# Side-chain substitutions in a minibinder against a bacterial nucleotidyl transferase domain

An arginine projects from a helix at the binding site, offering both a charged tip and a long aliphatic stem. Small hydrophobic residues share its helix, and a strand bearing an aspartate runs nearby. This surface belongs to a bacterial polymerase nucleotidyl transferase domain-containing protein, the target of a 92-residue minibinder. All structures and outcomes here come from computational prediction, and real binding may differ.

Target sequence: MIERFVRQIAERFDPERIILFGSYAYGKPTPDSDVDILVIMNTPMREVMQAAEIRDAIDYPFALDLLVRTPEKVAQRITLGDFFMREITKRGKVMYERPNR

Starting binder: GKKIPIDIEVAVSKKDNLAVEVTPPEGDDDALKVREVQVKAKGIKKVIVKLTVDGNTVTVTIPLEKPKSPDVTVEIELPDDDDEIDVDIIVQ

Predicted structure:
């Protein structure tokens, strides 16, 4: 189910990378646990708005916590020592990565 | 204490999907992690964000307006460098 959702994002939004984090990646998820997804992609809109647009486009049969960040923002936050972003990029499960980079 | 600006961003999509993100400034301190609420905006008139530090709560109310709702920045005082900000997001 998560893999199908990730594939649909990859097909429709052309992200650079999609990372699963939180309990589904490195914890012990329950049926009530959110699926935590970071979509790393270029976007001309605010990242929060892009996240909402992805939810519009794709059905998901699970509780979803979806974040969108540009590659530049991810790099910037990691350089600044953002513990949250560093954990996601170090411990998260890369579910999709754009080929030929 | 130190004053930290906190950005509160609200987006409502074409299909009335509401997203709220609460983001601290860029820096080496992760006193606040990004928080997000994902619900349908139909019937919801406002978002209330409560930011609590050391028992002190700042409440920010953001009306939902289409096609865009206001973004808000609020300053939170951290009495100690190690304090964490607790975030509660309520939709009404």
């Amino acid at each position: 189910m998560i893999e199908r959702f990730v594939r649909q994002i990859a097909e429709r939004f052309d992200p650079e990378r999609i990372i699963l984090f939180g309990s589904y990646a490195y914890g012990k998820p329950t049926p009530d646990s959110d699926v935590d997804i970071l979509v790393i992609m270029n976007t001309p809109m605010r990242e929060v708005m892009q996240a909402a647009e992805i939810r519009d486009a794709i059905d998901y049969p699970f509780a979803l916590d979806l974040l969108v960040r540009t590659p530049e923002k991810v790099a910037q936050r990691i350089t600044l020592g953002d513990f949250f972003m560093r954990e996601i990029t170090k411990r998260g499960k890369v579910m999709y990565e754009r080929p030929n980079r | 204490g130190k004053k930290i600006p906190i950005d509160i961003e609200v987006a409502v999509s074409k299909k009335d999907n509401l997203a709220v993100e609460v983001t601290p400034p860029e820096g080496d301190d992760d006193a606040l992690k990004v928080r997000e609420v994902q619900v349908k905006a139909k019937g919801i008139k406002k978002v209330i964000v409560k930011l609590t530090v050391d028992g002190n709560t700042v409440t920010v109310t953001i009306p939902l307006e289409k096609p865009k709702s206001p973004d808000v920045t609020v300053e939170i005082e951290l009495p100690d460098d190690d304090d964490e900000i607790d975030v509660d997001i309520i939709v009404q």

## Round 1: E26R

With E26R installed, the design is predicted to bind about as well as the start. The binder's loop residue Glu26 hydrogen-bonds to target Gln76 and lies against Gln76, Arg77 and Leu80. Arginine only grazes Arg77, while binder Val34 gains contact with target Phe84. The glutamate's contacts appear dispensable, but the starting design stays.

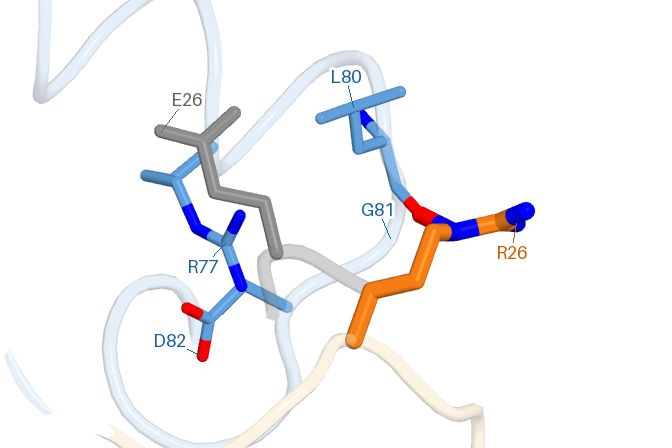
E26R near target Arg77, Leu80 and Asp82, with the old binder overlaid on the new pose, the old side chain gray, the new one orange and target residues blue. Only one of the repeated predictions is pictured each time, with dashes for its possible hydrogen bonds; the description keeps to bonds found in a majority of the models.

## Round 2: E36S

The E36S variant outperforms the start in predicted binding. On binder strand 3, Glu36 forms a salt bridge with target Arg55 but also sits close to the negative charge of target Asp65. Serine gives up the bridge and hydrogen-bonds to Asp65, so turning a repulsion into a bond probably explains the gain. E36S is carried forward.

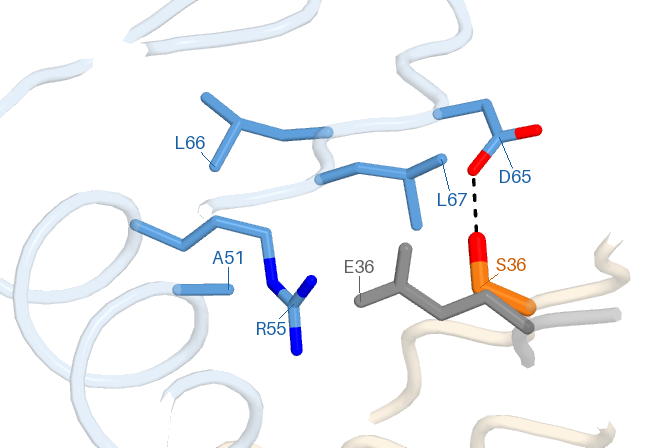
E36S beside target Arg55, Asp65 and Leu66.

## Round 3: A19S, D30P and S36A

In the A19S, D30P and S36A variant, modelled recognition of the target is far poorer. Beforehand, binder Ala19 lightly meets target Val48, Ala52 and Arg55, binder Asp30 brushes target Phe83, and binder Ser36 bonds to target Asp65. The variant cannot be placed reliably. Losing the hydroxyl at 36, adding one beside a hydrophobic patch or stiffening the loop could each contribute.

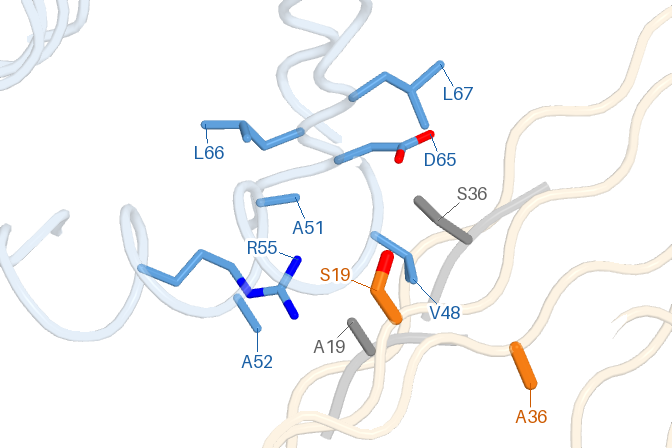
S36A and A19S overlaid on the earlier design's pose, near target Val48, Ala52, Arg55 and Asp65.

## Round 4: T23W, K33L and D71S

Following T23W, K33L and D71S, the complex shows essentially unchanged predicted binding. Binder Thr23 hardly reaches target Arg69, whereas tryptophan rests on both Arg69 and Phe84. Meanwhile the binder loses Lys33's packing against Phe84 and Asp71's salt bridge to target Arg46. Gains and losses may cancel, and the set is not kept.

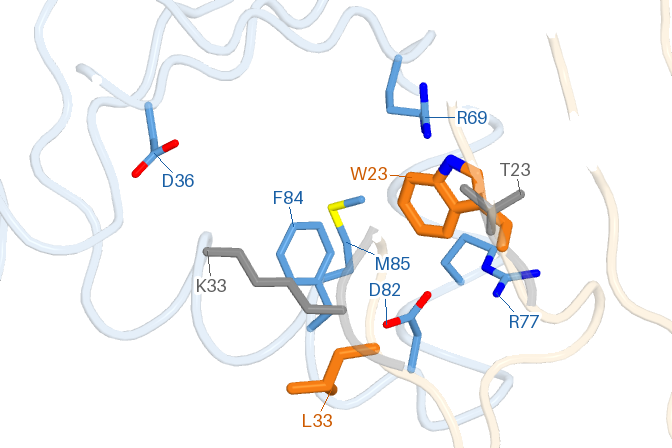
T23W and K33L with target residues including Arg69, Arg77 and Phe84.

## Round 5: P67G and D71S

Here P67G and D71S are examined, and predicted binding is enhanced. Both lie on binder strand 6, where Gly67 just reaches target Met49, unlike the proline, and Ser71 replaces the salt bridge to target Arg46 with a hydrogen bond.

Arg46 also exchanges the backbone of binder Val10 for that of Ser69, and target Arg55 gains bonds to binder Asn17 and the Val39 backbone. Removing the proline may let the strand settle differently, although neither substitution is tested alone. Both are carried forward.

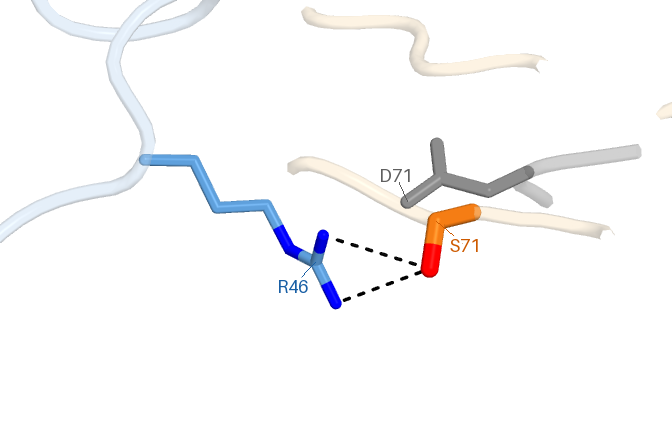
D71S beside target Arg46.

## Round 6: S69N

With S69N installed, the design is expected to be an inferior binder. Like serine, the asparagine touches target Arg46 and Met49 and bonds to Arg46 through its backbone, so the local contacts do not explain the drop. Farther away, binder Asn17 and Val39 lose their bonds to target Arg55, perhaps through a shift in pose. Ser69 stays.

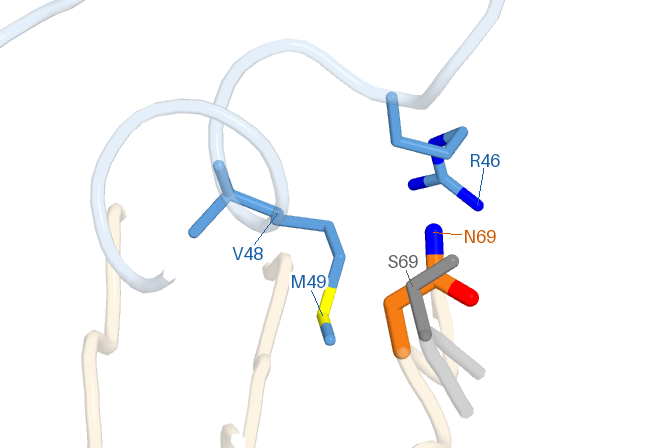
S69N with target Arg46, Val48 and Met49.

## Round 7: V10F

The V10F variant underperforms the best design so far in computed binding. Valine and phenylalanine alike only skim target Val48 from binder strand 1, and the bonds from binder Asn17 and Val39 to target Arg55 again disappear. The ring adds no packing of its own on the target and may instead disturb how the binder sits.

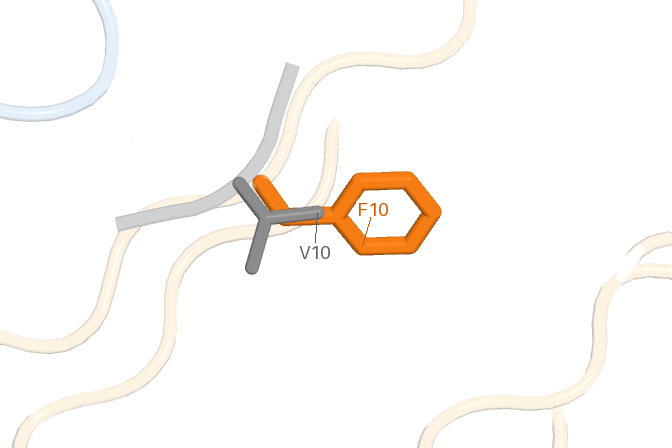
V10F, with no target residue near enough to be drawn.

## Round 8: V10Y and K68V

In the V10Y and K68V variant, predicted recognition is far poorer, and no dependable pose emerges. Binder Val10 and Lys68 have only glancing contacts, with target Val48 and Met49 respectively. Together with round 7, this suggests that position 10 accommodates aromatic rings badly, though K68V may share the blame.

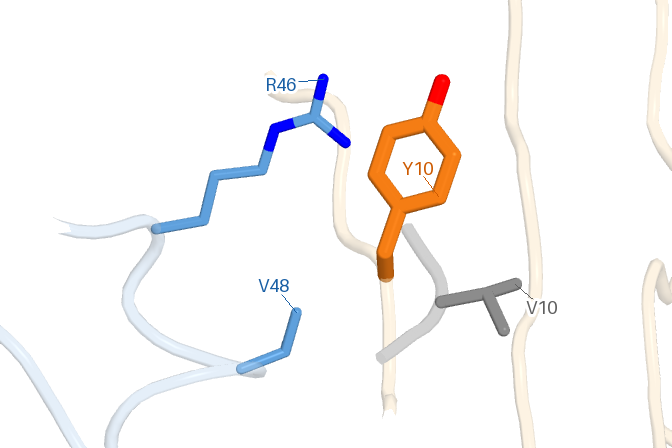
V10Y with target Arg46 and Val48.

## Round 9: L18K

Following L18K, the complex shows severely impaired predicted binding. Leu18, on binder strand 2, bonds to target Arg55 through its backbone, which lysine could in principle do too. The variant has no trustworthy pose to inspect, but a positive charge near Arg55 or weaker packing within the binder would be plausible causes.

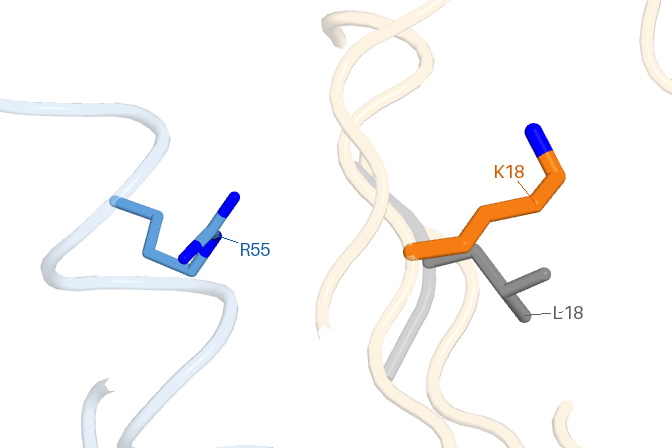
L18K beside target Arg55.

## Round 10: V39Q

Here the substitution is V39Q, and modelled binding is largely unaffected. The backbone bond from binder Val39 to target Arg55 gives way to a faint contact, while binder Glu26 gains packing on target Arg77. That backbone bond therefore seems inessential by itself. Val39 is retained.

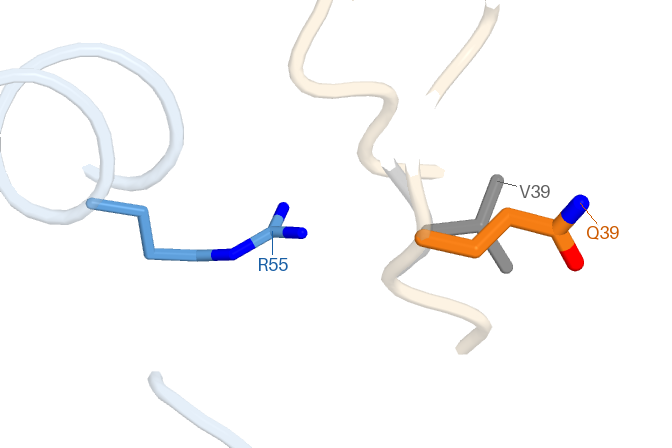
V39Q beside target Arg55.

## Round 11: N17D, E21R and E26S

With N17D, E21R and E26S installed, the design is predicted to be a far inferior binder, with no reliable placement. In the best design so far, Asn17 bonds to target Arg55 and Asp56, Glu21 pairs with target Arg69 while lying on Val48, and Glu26 rests on target Leu80. N17D would put an acid beside Asp56 and E21R a base beside Arg69. Repulsion is a reasonable guess, but the effects cannot be separated.

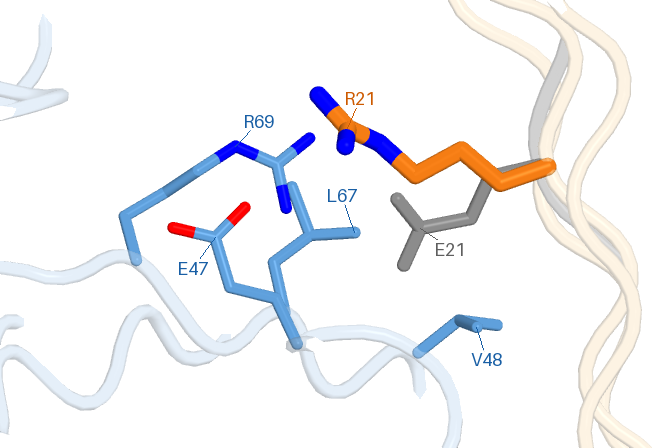
E21R overlaid on the earlier design's pose, near target Glu47, Val48, Leu67 and Arg69.

## Round 12: Q38L

The Q38L variant's predicted binding falls below that of the best design so far. From binder strand 3, Gln38 hydrogen-bonds to target Asp65 and the Leu66 backbone. Leucine still lies against target Arg55 and Leu66 but can make neither bond, and binder Asn17, Leu18 and Val39 lose their bonds to Arg55. This spot seems to need the polar amide as well as its bulk.

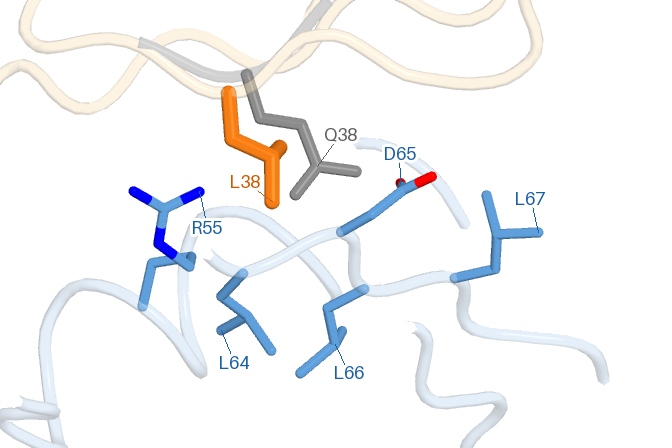
Q38L among target Arg55, Asp65 and Leu66.

## Round 13: P70D

In the P70D variant, computed recognition of the target is better. Pro70, on binder strand 6, has no persistent target contact, whereas aspartate forms a salt bridge with target Arg46. That arginine also gains a hydrogen bond from binder Ser69 and loses the one from Ser71. The charge pairing is the likely benefit, and P70D is carried forward.

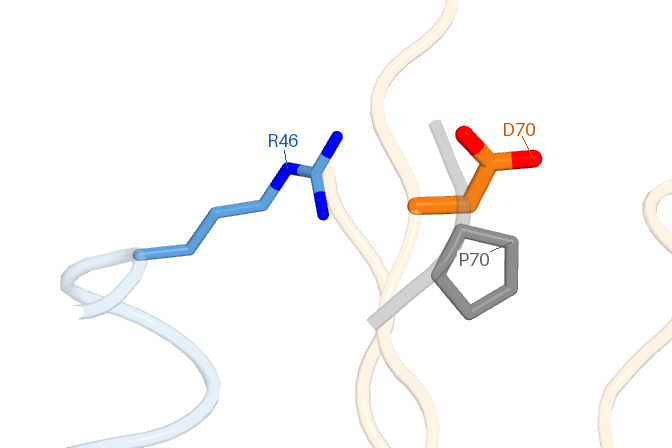
P70D beside target Arg46.

## Round 14: A11Y, P24D and Q38L

Following A11Y, P24D and Q38L, modelled binding is impaired. Binder Tyr11 adds target Ala52 to alanine's contacts with Val48 and Met49, and the backbone of binder Asp24 bonds to target Arg77. However, Leu38 again forfeits the glutamine's hydrogen bonds, and the binder's Lys15 backbone lets go of target Asp56. Since Q38L is harmful alone, the other substitutions appear not to make up for it.

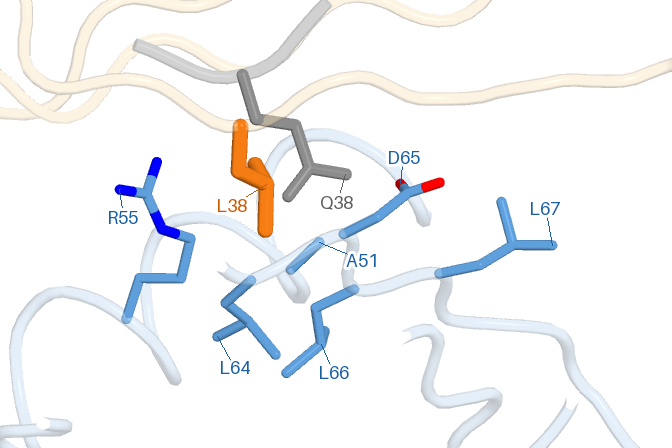
Q38L with target Ala51, Arg55, Asp65 and Leu66.

## Round 15: K68Y

Here K68Y is examined, and expected binding is about the same. Either side chain makes only marginal contact with target Met49, and binder Ser69 loses a hydrogen bond to target Arg46 at no evident cost. The position looks peripheral, and Lys68 stays.

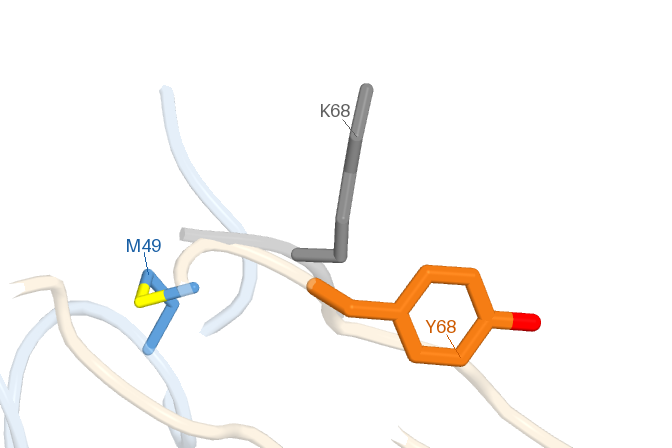
K68Y near target Met49.

## Round 16: E21A and P24V

With E21A and P24V installed, the design is predicted to bind far less well. Binder Ala21 loses both the salt bridge to target Arg69 and the packing on Val48, while binder Val24 lacks the proline's slight contact with target Arg77. Stripping position 21 is the more obvious suspect, although replacing the proline could also alter strand 2.

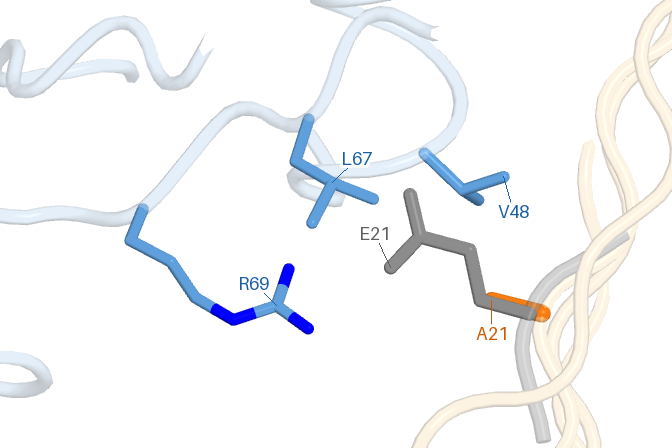
E21A with target Val48, Leu67 and Arg69.

## Round 17: E9F and Q38M

The E9F and Q38M variant falls far short of the best design so far in predicted binding, and its pose is uncertain. Binder Glu9 had been resting on target Val48, and binder Gln38 bonding to target Asp65 and Leu66. Methionine, like leucine, lacks the amide for those bonds, but the ring at position 9 may add to the damage.

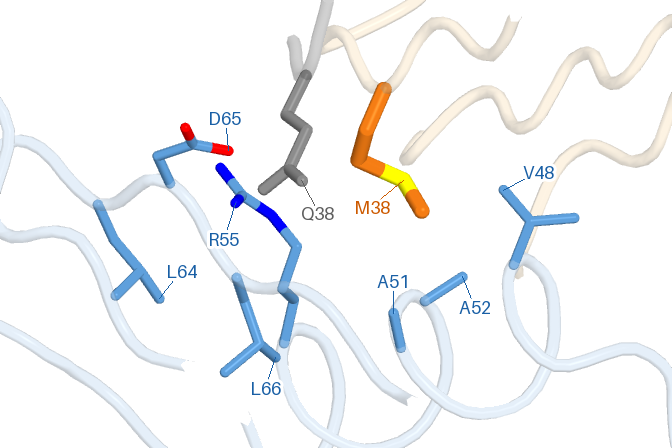
Q38M with target residues including Arg55, Asp65 and Leu66.

## Round 18: A19V, P25K and E26D

In the A19V, P25K and E26D variant, predicted recognition is better. Where binder Ala19 scarcely reaches the target helix, valine sits against Val48, Ala51 and Ala52. In the binder loop, the Lys25 backbone bonds to target Arg77, while the shorter Asp26 gives up target Leu80.

Target Arg55 now bonds to binder Gln38 in place of Asn17, Leu18 and Val39, so those earlier bonds seem replaceable. Filling the hydrophobic patch is an attractive explanation for the gain, but the valine is not tested alone. All three substitutions are carried forward.

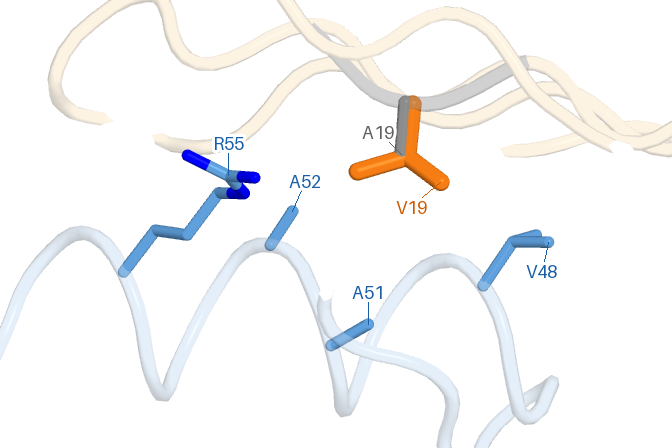
A19V with target Val48, Ala51, Ala52 and Arg55.

## Round 19: V12H, E21Q and D30L

Following V12H, E21Q and D30L, computed binding is about unchanged. Binder positions 12 and 30 have little target contact before or after. Binder Gln21 keeps the packing on target Val48 but loses the salt bridge to Arg69, which pairs with binder Glu9 instead. Binder Asp70 also regains a bridge to target Arg46. These pairings may compensate for the loss, and the set is not kept.

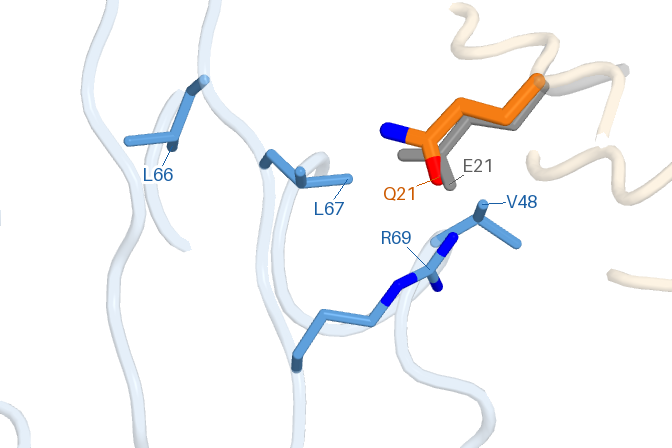
E21Q with target Val48, Leu67 and Arg69.

## The best design overall

The design from round 18 ranks highest and is predicted to bind far better than the start. It carries A19V, P25K, E26D, E36S, P67G, P70D and D71S.

Final sequence: GKKIPIDIEVAVSKKDNLVVEVTPKDGDDDALKVRSVQVKAKGIKKVIVKLTVDGNTVTVTIPLEKGKSDSVTVEIELPDDDDEIDVDIIVQ

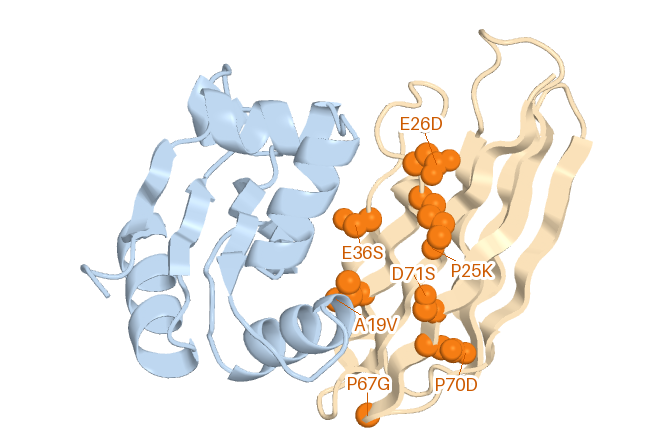
The whole final complex, with the target pale blue, the binder pale orange and side chains that differ from the start as orange spheres.

## What this target wants from a binder

The predictions favor compact hydrophobic side chains against the target helix, with binder Ala11 and Val19 covering target Val48, Met49, Ala51 and Ala52. Polar groups surround this patch. Binder Ser13, Asn17 and the Lys15 backbone bond to target Asp56, and the binder backbone at 24, 25 and 27 engages target Arg77 and Asp82.

At binder position 38 they favor glutamine, which links target Arg55, Asp65 and the Leu66 backbone, and at 36 a serine over a glutamate. Position 21 seems to need enough length to reach target Val48, with an acid there or nearby for target Arg69. Near target Arg46, the favored arrangement is binder Ser69, Asp70 and Ser71, along with Gly67, although the Asp70 salt bridge does not appear in every model.

The predictions disfavor hydrophobic replacements at binder position 38, aromatic rings at 10, lysine at 18 and asparagine at 69. Less directly, they argue against acids beside target Asp56 or Asp65 and bases beside target Arg69.